# Pairing a two-helix binder face with a mixed greasy and charged kinase surface

The target is a serine/threonine protein kinase from Chlamydiota, and the chain shown may be only one domain of it. The site poses a mixed chemical problem: aromatic and greasy side chains sit among positive and negative charges, so a binder has to cover the first without stranding the second. Structures and binding effects alike were computed here, not measured at the bench.

Target sequence: MNEKLIKCPGCGANFPNNESSPHRYGVASAGCWQAFNELLAHERMMWGYPDVHRLIVDAYSIQHPQNQELQKKLGISQRFIDASIQSVAVHLIALYFALTEKKKLNEISKLMDRILSKGAIFQALIPPKQLGKITIAYAPKGDSIEEYRDFAWKWAREAWTAWSQYHGQVEQWIDQYLD

Starting minibinder: TWAFRSIERLLDMFEEEDPAAAAELRAFVDRNLRAMGITLESARSGEGLSDAQREHLSDLLMDVAARIKSHLIDRH

Modelled complex:
């Protein structure tokens, strides 16, 4: 593998160039997306679906927000672009429950299903310029669940904090669809 | 679950664009459900799902969305 690293346009993490693998998620570079899939495969092999699984997915997702202009340029129709807008909001709402209300991670999936089943439609958000300094590049690859949990919470907190300008909007969405 | 209903919506939209590719992706989804022991009925209703199965459906939605977008990009 070539040692030259390419900076991911989403999260900024540096990974080798992987020109044979097309971009499949938001603004993530091919190497970054591959690293995420490898992390999830390692997680599944070692622990299955550990309690922090959601945090890993949510943190990655909000560090690779969907770019409408880029997607249009790449030939993706507006119908599919609109689905990506809801993806960012969904992950931010889930992180609010985990980080602010301290809800158990298994309860959050049921809360999200309830909110979204009411037909929730979320507005597009403009991503902050800085999405957090902790990225998938810092993910531990060993067999310690304790180290993995510590990473997951720190990563999720960092990514959530980067979106602080929208924390009030997230609260409004929750109030609208749960109250 | 909303996740699986979203998968179904994406597959329906994708079928309008490319019926053959949509059929292949639908088969992929079916294999994934069987591999995790998830019935269509439980995926739709959310009843009887373990925590792991719920997380799997959410992951699958992410994967399905990425696969569709990659396909559309490659055709463009």
């Amino acid at each position: 593998m070539n040692e030259k690293l390419i900076k991911c346009p989403g999260c900024g993490a540096n990974f080798p160039n992987n020109e044979s693998s097309p971009h499949r998620y938001g603004v993530a570079s091919a190497g970054c997306w591959q690293a995420f899939n490898e992390l999830l495969a390692h997680e599944r092999m070692m622990w299955g679906y550990p309690d922090v699984h959601r945090l890993i997915v949510d943190a990655y997702s909000i560090q690779h927000p969907q770019n409408q202009e880029l997607q249009k340029k790449l030939g993706i129709s507006q119908r599919f672009i609109d689905a990506s807008i809801q993806s960012v909001a969904v992950h931010l709402i889930a992180l609010y429950f985990a980080l602010t209300e301290k809800k158990k991670l298994n309860e959050i999936s049921k809360l999200m299903d309830r909110i979204l089943s009411k037909g929730a439609i979320f507005q597009a958000l403009i991503p902050p310029k800085q999405l957090g300094k902790i990225t998938i590049a810092y993910a531990p690859k060993g067999d310690s669940i304790e180290e993995y949990r510590d990473f997951a919470w720190k990563w999720a907190r960092e990514a959530w904090t980067a979106w602080s300008q929208y924390h009030g909007q997230v609260e409004q969405w929750i109030d609208q669809y749960l109250d | 679950t909303w996740a699986f209903r979203s998968i179904e919506r994406l597959l329906d939209m994708f079928e309008e664009e490319d019926p053959a590719a949509a059929a292949e992706l639908r088969a992929f989804v079916d294999r994934n459900l069987r591999a995790m022991g998830i019935t269509l009925e439980s995926a739709r209703s959310g009843e009887g799902l373990s925590d792991a199965q719920r997380e799997h459906l959410s992951d699958l939605l992410m994967d399905v969305a990425a696969r569709i977008k990659s396909h559309l990009i490659d055709r463009h």

## The site and the two helices that meet it

The target offers W33, F36, V57, F80 and L116 as nonpolar surface, Y25 and Y49 as aromatic rings with a polar edge, and R24, R54, R79, K110 and D113 as charges. The starting binder met this with helix 1 and helix 4. On helix 1, W2 lay against L116, L10 and M13 covered F80, and E16 formed a salt bridge with R79. On helix 4, E55 and H56 reached Y49, M62 filled a pocket lined by Y25, W33, F36 and V57, and K69 hydrogen-bonded to Q66, Q71 and S84.

## Helix 1 beside R79 and F80

The first variant carried R5L, L10V and F14H. In the parent sequence, binder R5 hydrogen-bonded to S117, L10 lay against F80, and F14 only grazed F80. The variant came out far behind in the prediction, and the parent was kept. The model gave no reliable placement, so new contacts cannot be read. One likely factor is that L10V and F14H both trimmed nonpolar surface near F80.

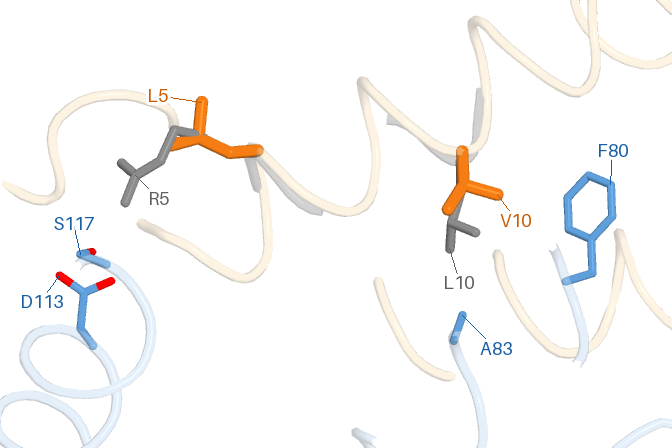
Close-up of R5L and L10V laid onto the earlier design's pose, with old side chains gray, new ones orange, and the target's F80, A83, D113 and S117 blue. Throughout, dashed lines are the polar contacts of just the one model drawn; the text follows the consensus of the predictions, so the two can differ.

The next variant combined F14A with E16F. F14 had its slight contact with F80, while E16 held the salt bridge with R79. Predicted binding was greatly reduced, and the parent sequence stood. Again no dependable pose emerged. Phenylalanine has no charge to offer R79, which may have contributed, though F14A changed at the same time.

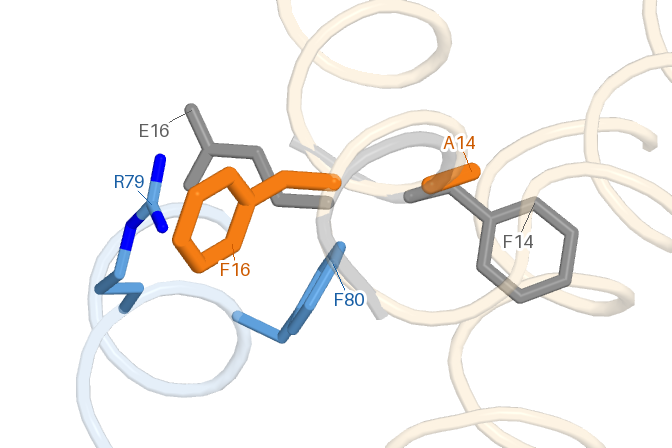
Close-up of E16F and F14A laid onto the earlier design's pose, with the target's R79 and F80.

M13Y, S58Y and D74K were then tried together. M13 covered R79 and F80; S58 and D74, both on helix 4, made only marginal contact with the target's R54 and P22. The variant scored below the parent, which was retained. Y13 still covered R79 and F80, Y58 gained contacts with the target's R54, V57 and H91 and a hydrogen bond to its D58, and K74 now lay against P22. Binder I73 lost its contact with I76, but the contacts as a whole do not explain the drop.

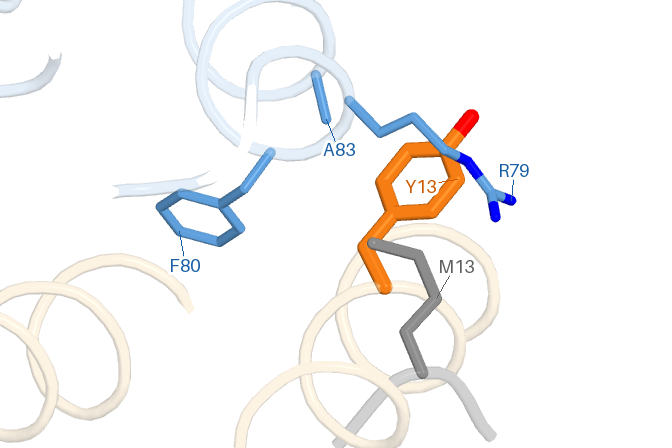
Close-up of M13Y, with the target's R79, F80 and A83.

## Outside the contact face, and the far half of helix 4

One variant changed A35K on helix 2, G37R in a loop and D63N on helix 4. None of the three original residues had a steady contact with the target. The combination was nonetheless predicted to be severely damaging, and the parent sequence was unchanged. No trustworthy pose came back, and the parent's contacts offer no explanation.

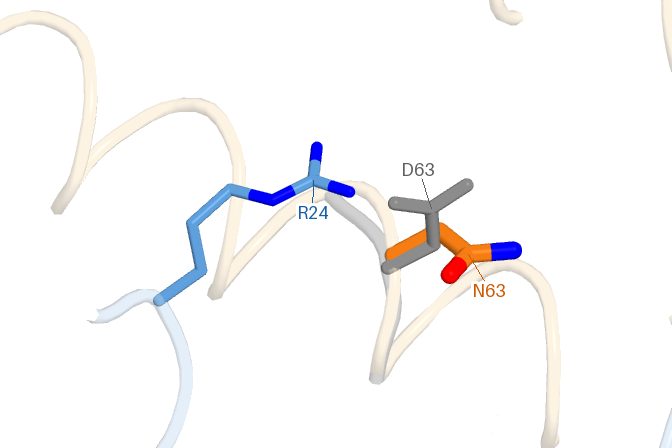
Close-up of D63N laid onto the earlier design's pose, with the target's R24.

A66D and K69H came next. A66 sat against W33, and K69 combined its hydrogen bonds to Q66, Q71 and S84 with contact to F80. Expected affinity fell sharply, so neither mutation was kept. The interface could not be placed with confidence. A plausible reason is that A66D set a negative charge against the nonpolar face of W33, but K69H may share the blame.

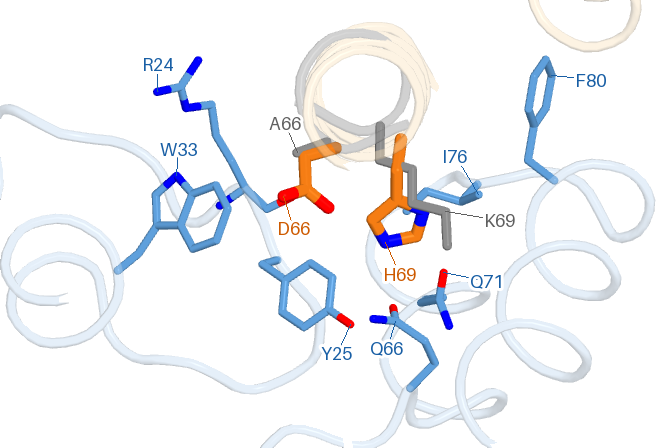
Close-up of K69H and A66D laid onto the earlier design's pose, with the target's R24, Y25, W33, Q66, Q71, I76 and F80.

Another variant joined E16D, I68P and H76I. E16 paired with R79, I68 lay against F80, and H76 touched L74. It scored far below the parent sequence, which carried on. No usable pose was returned. Aspartate keeps the charge of glutamate on a shorter side chain, so reach toward R79 may have suffered; proline within helix 4 is an equally reasonable suspect.

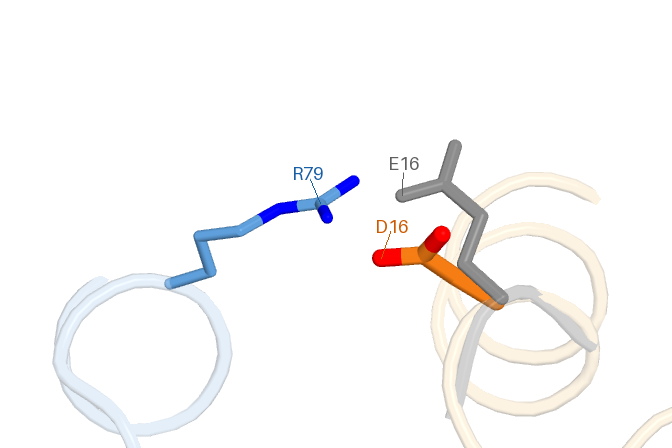
Close-up of E16D laid onto the earlier design's pose, with the target's R79.

## The Y49 end of helix 4, and the pocket around M62

R54N, E55Q and S58A were made together. Binder R54 and S58 had only light contact with K110 and the target's R54. E55 did more, touching Y49 and H53, forming a salt bridge with the target's R54 and hydrogen-bonding to S109. The variant came out behind in the prediction, and the parent remained. Q55 still met Y49 and H53 and added L105, while N54 and A58 held nothing steadily. Neutral glutamine could not keep the salt bridge, perhaps part of the cost.

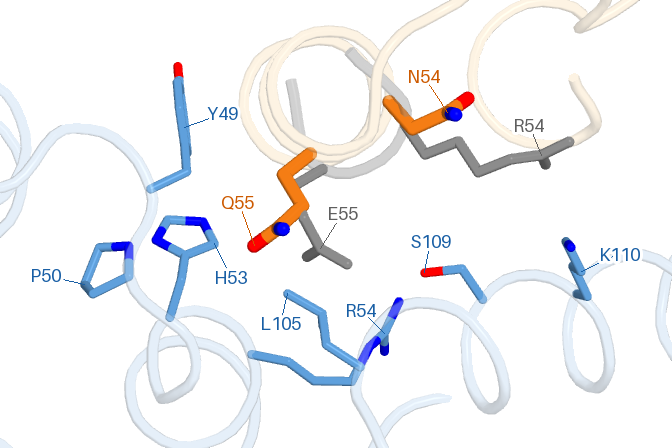
Close-up of E55Q and R54N, with the target's Y49, P50, H53, R54, L105, S109 and K110.

The following variant held D51Y, A52L and S70P. Binder D51 brushed N106, A52 lay against Y49, and S70 was close to H23 and R24 without firm contact. Predicted binding was drastically reduced, and the parent was left alone. The pose was too uncertain to interpret. Proline often disturbs a helix, which might account for some of the loss, but two bulkier side chains arrived with it.

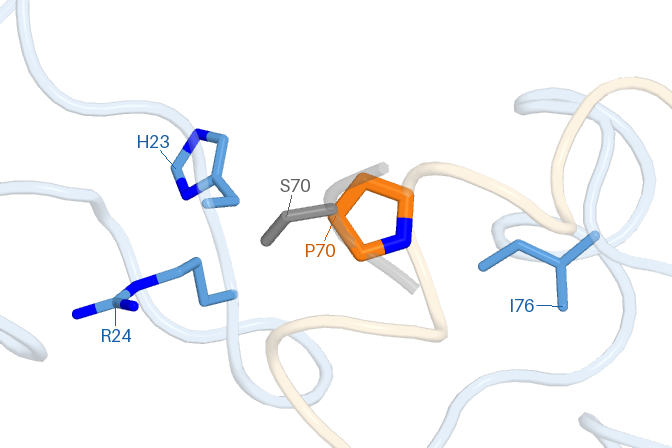
Close-up of S70P laid onto the earlier design's pose, with the target's H23, R24 and I76.

E16S, R54G and H56D were combined next. E16 had its salt bridge with R79, binder R54 a faint contact with K110, and H56 a hydrogen bond to Y49. The set was predicted to be highly damaging, and none of it was carried forward. Without a credible pose, the individual effects stay hidden. Uncharged serine cannot pair with R79, which is one likely contributor.

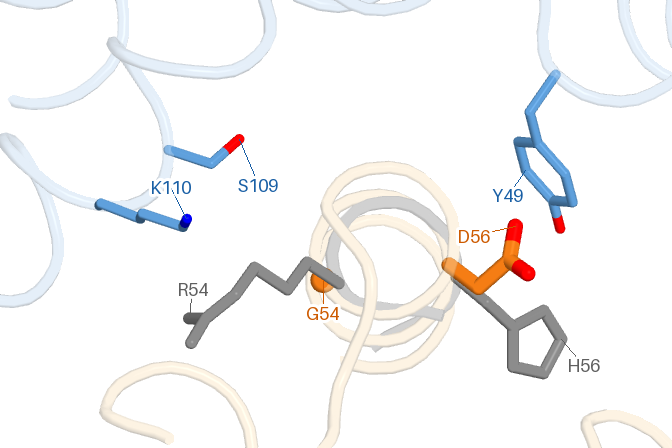
Close-up of H56D and R54G laid onto the earlier design's pose, with the target's Y49, S109 and K110.

M13F, D59H and M62V followed. M13 covered R79 and F80, D59 hydrogen-bonded to H53, and M62 filled the pocket of Y25, W33, F36 and V57. The result was far behind the parent sequence, which was kept. The model settled on no clear interface. Valine is smaller than methionine and may have underfilled the pocket, though the other two mutations cannot be excluded.

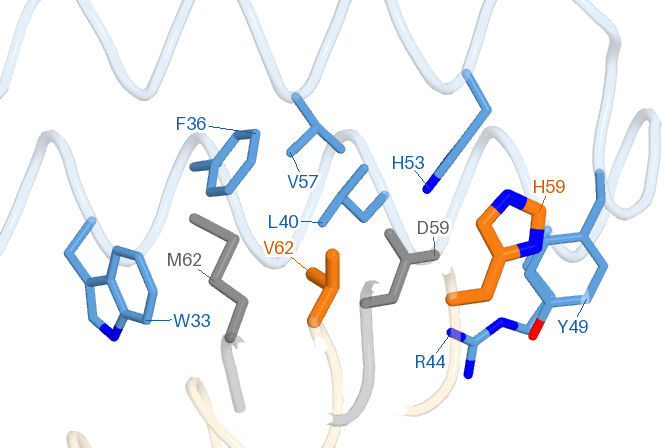
Close-up of M62V and D59H, with the target's W33, F36, L40, R44, Y49, H53 and V57.

A variant with E55Y and H56F returned to the Y49 end. E55 had its contacts with Y49 and H53, its salt bridge with the target's R54 and its hydrogen bond to S109; H56 had its hydrogen bond to Y49. This variant came out ahead in the prediction, and both mutations entered the new parent sequence. Y55 kept Y49 and H53 but gave up the salt bridge and the S109 bond, while F56 lay directly against Y49. The added aromatic surface probably suits Y49, although the pair was not separated.

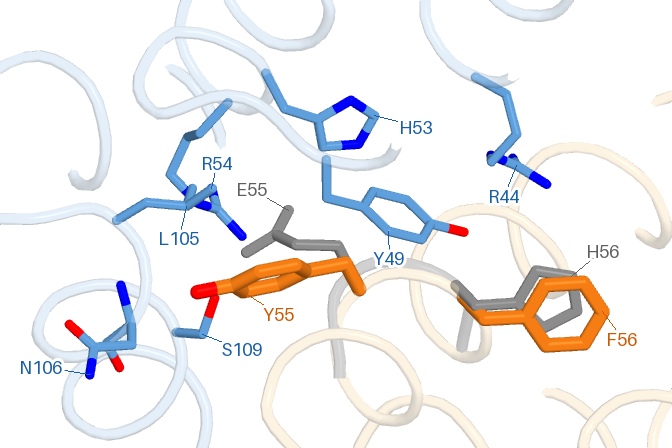
Close-up of E55Y and H56F, with the target's R44, Y49, H53, R54, L105, N106 and S109.

## Position 3, and position 69 by the R24–G26 loop

From this parent came A3E, M13I and K69Q. A3 had no steady partner, M13 covered R79 and F80, and K69 hydrogen-bonded to Q66, Q71 and S84 while touching I76. Predicted binding improved again, and all three mutations were carried forward. E3 hydrogen-bonded to S109 despite lying near the negative D113, I13 kept both its contacts, and Q69 bonded to the backbone of R24 and G26. W2 also spread onto V90, M112 and D113, while R5 lost S117 and E17 lost F80. Neutral, polar glutamine plausibly suits exposed backbone, but the gain belongs to the set.

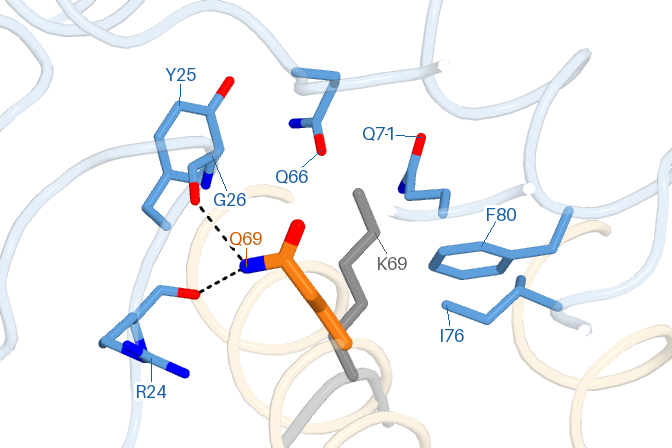
Close-up of K69Q, with the target's R24, Y25, G26, Q66, Q71, I76 and F80.

E3L and Q69D then altered two of those positions. E3 held S109, and Q69 held the backbone of R24 and G26. The pair was predicted to be strongly damaging, and the parent sequence was retained. L3 had no steady contact, and D69 bonded to Q71 instead. Binder D74 gained a salt bridge with R24, but binder R54 lost S109 and D113, and binder D51 lost its contact with N106. Leucine's side chain cannot hydrogen-bond, a likely part of the loss.

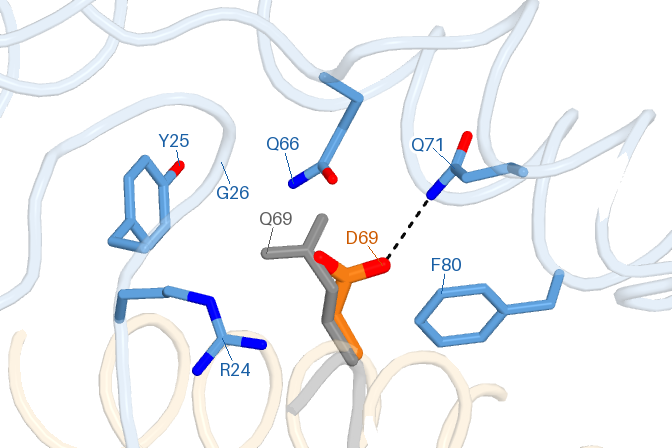
Close-up of Q69D, with the target's R24, Y25, G26, Q66, Q71 and F80.

## Helix 4 from D51 to L72, with the start of helix 1

D51S, A52L and R54F were tested together. In this parent, binder D51 hydrogen-bonded to N106, A52 touched Y49, and binder R54 bonded to S109, formed a salt bridge with D113 and lay along K110. The variant scored far below the parent, which stayed in place. S51 nearly lost N106, L52 kept Y49, and F54 kept only K110. Phenylalanine lacks the charge needed to pair with D113, which probably hurt.

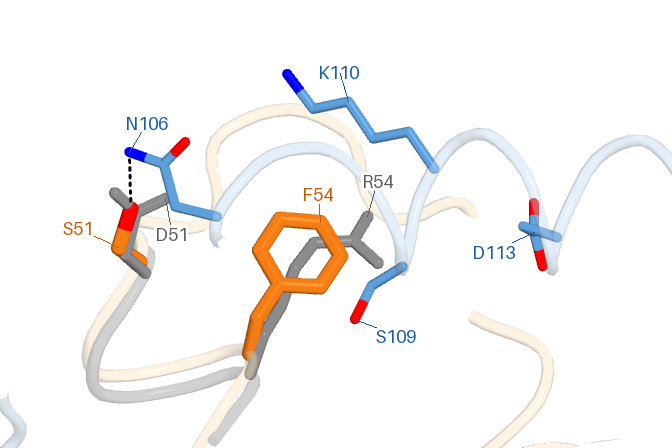
Close-up of R54F and D51S, with the target's N106, S109, K110 and D113.

T1S, W2P and Y55N came next. T1 was only close to D113. W2 covered V90, M112, D113 and L116 and used its backbone to hydrogen-bond to D113. Y55 touched Y49, H53 and the target's D51 and R54, with a hydrogen bond to the backbone of that D51. Expected affinity was reduced, and the parent was not replaced. P2 kept only D113 and L116, N55 only Y49 and H53. Both new side chains are smaller than the aromatics they replaced, which fits the shrunken contact.

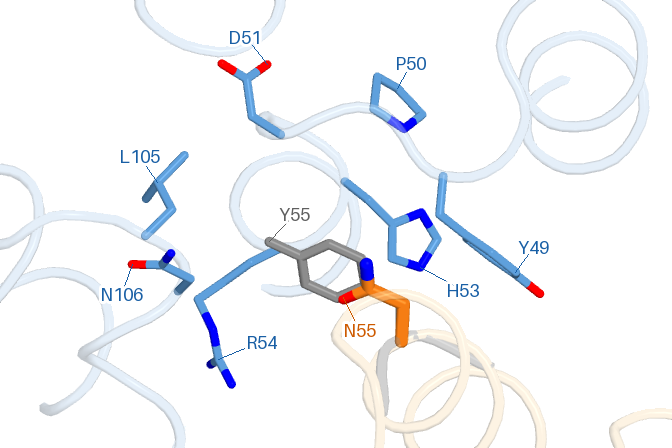
Close-up of Y55N, with the target's Y49, P50, D51, H53, R54, L105 and N106.

F56M, M62L and L72I exchanged one nonpolar side chain for another. F56 lay against Y49, M62 filled the Y25, W33, F36 and V57 pocket, and L72 touched I76 and F80. Predicted binding was essentially unchanged, so the parent sequence was kept. M56 held Y49, L62 lost only W33, and I72 lost F80. Similar nonpolar character may explain why the set was tolerated.

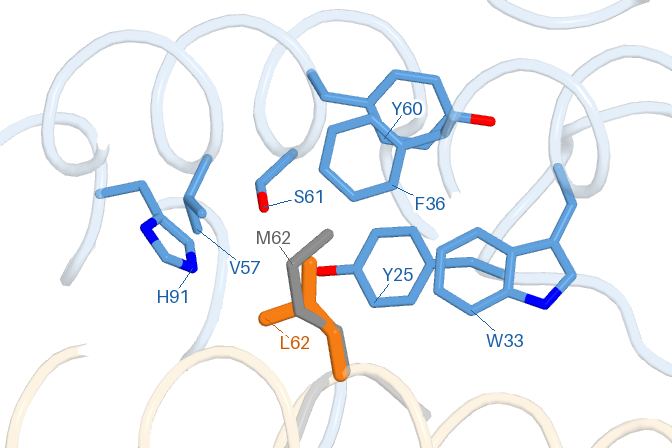
Close-up of M62L, with the target's Y25, W33, F36, V57, Y60, S61 and H91.

## The design that came out on top

The best design overall was the parent sequence carrying A3E, M13I, E55Y, H56F and K69Q. It was predicted to bind far better than the starting design, with a confidently modelled interface.

Final design: TWEFRSIERLLDIFEEEDPAAAAELRAFVDRNLRAMGITLESARSGEGLSDAQRYFLSDLLMDVAARIQSHLIDRH

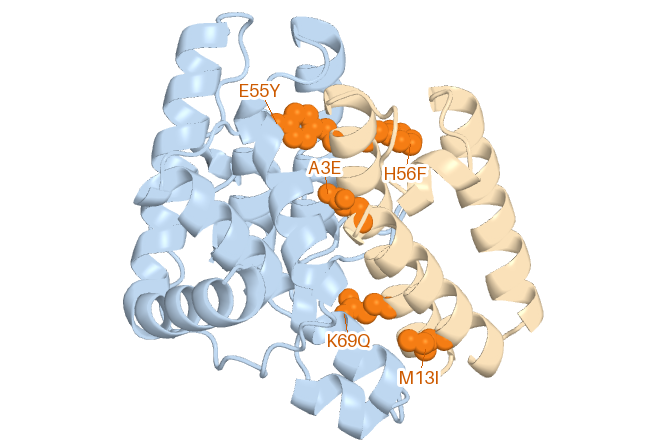
The whole final complex, with the target pale blue, the binder pale orange, and side chains that differ from the start shown as orange spheres.

## What this target wants from a binder

The predictions favor a nonpolar stripe along both helices. At Y49 they favor broad nonpolar side chains: tyrosine at 55 and phenylalanine at 56, with methionine at 56 seemingly tolerated. Glutamine and asparagine at 55, and aspartate at 56, appeared only in weaker variants. The pocket of Y25, W33, F36 and V57 seems to accept methionine or leucine at 62, while valine came with a large loss. Small A52 and A66 are best left alone, since leucine at 52 fell far behind in two different sets and aspartate at 66 in one. W2 on helix 1 is also worth keeping for its wide contact.

Charges need partners. Glutamate at 16, facing R79, was never bettered by phenylalanine, aspartate or serine, and arginine at 54, facing S109 and D113, was never bettered by asparagine, glycine or phenylalanine. At 69, neutral glutamine beside the R24–G26 backbone was part of an improved set, whereas histidine and aspartate were part of much weaker ones. At 3, glutamate looks preferable to leucine.

The predictions also advise against proline at 2, 68 or 70, and against assuming that positions without contacts are free to change. Since nearly every variant mixed several mutations, these are leanings for a position, not proof, and whether any of these designs really binds is still unknown.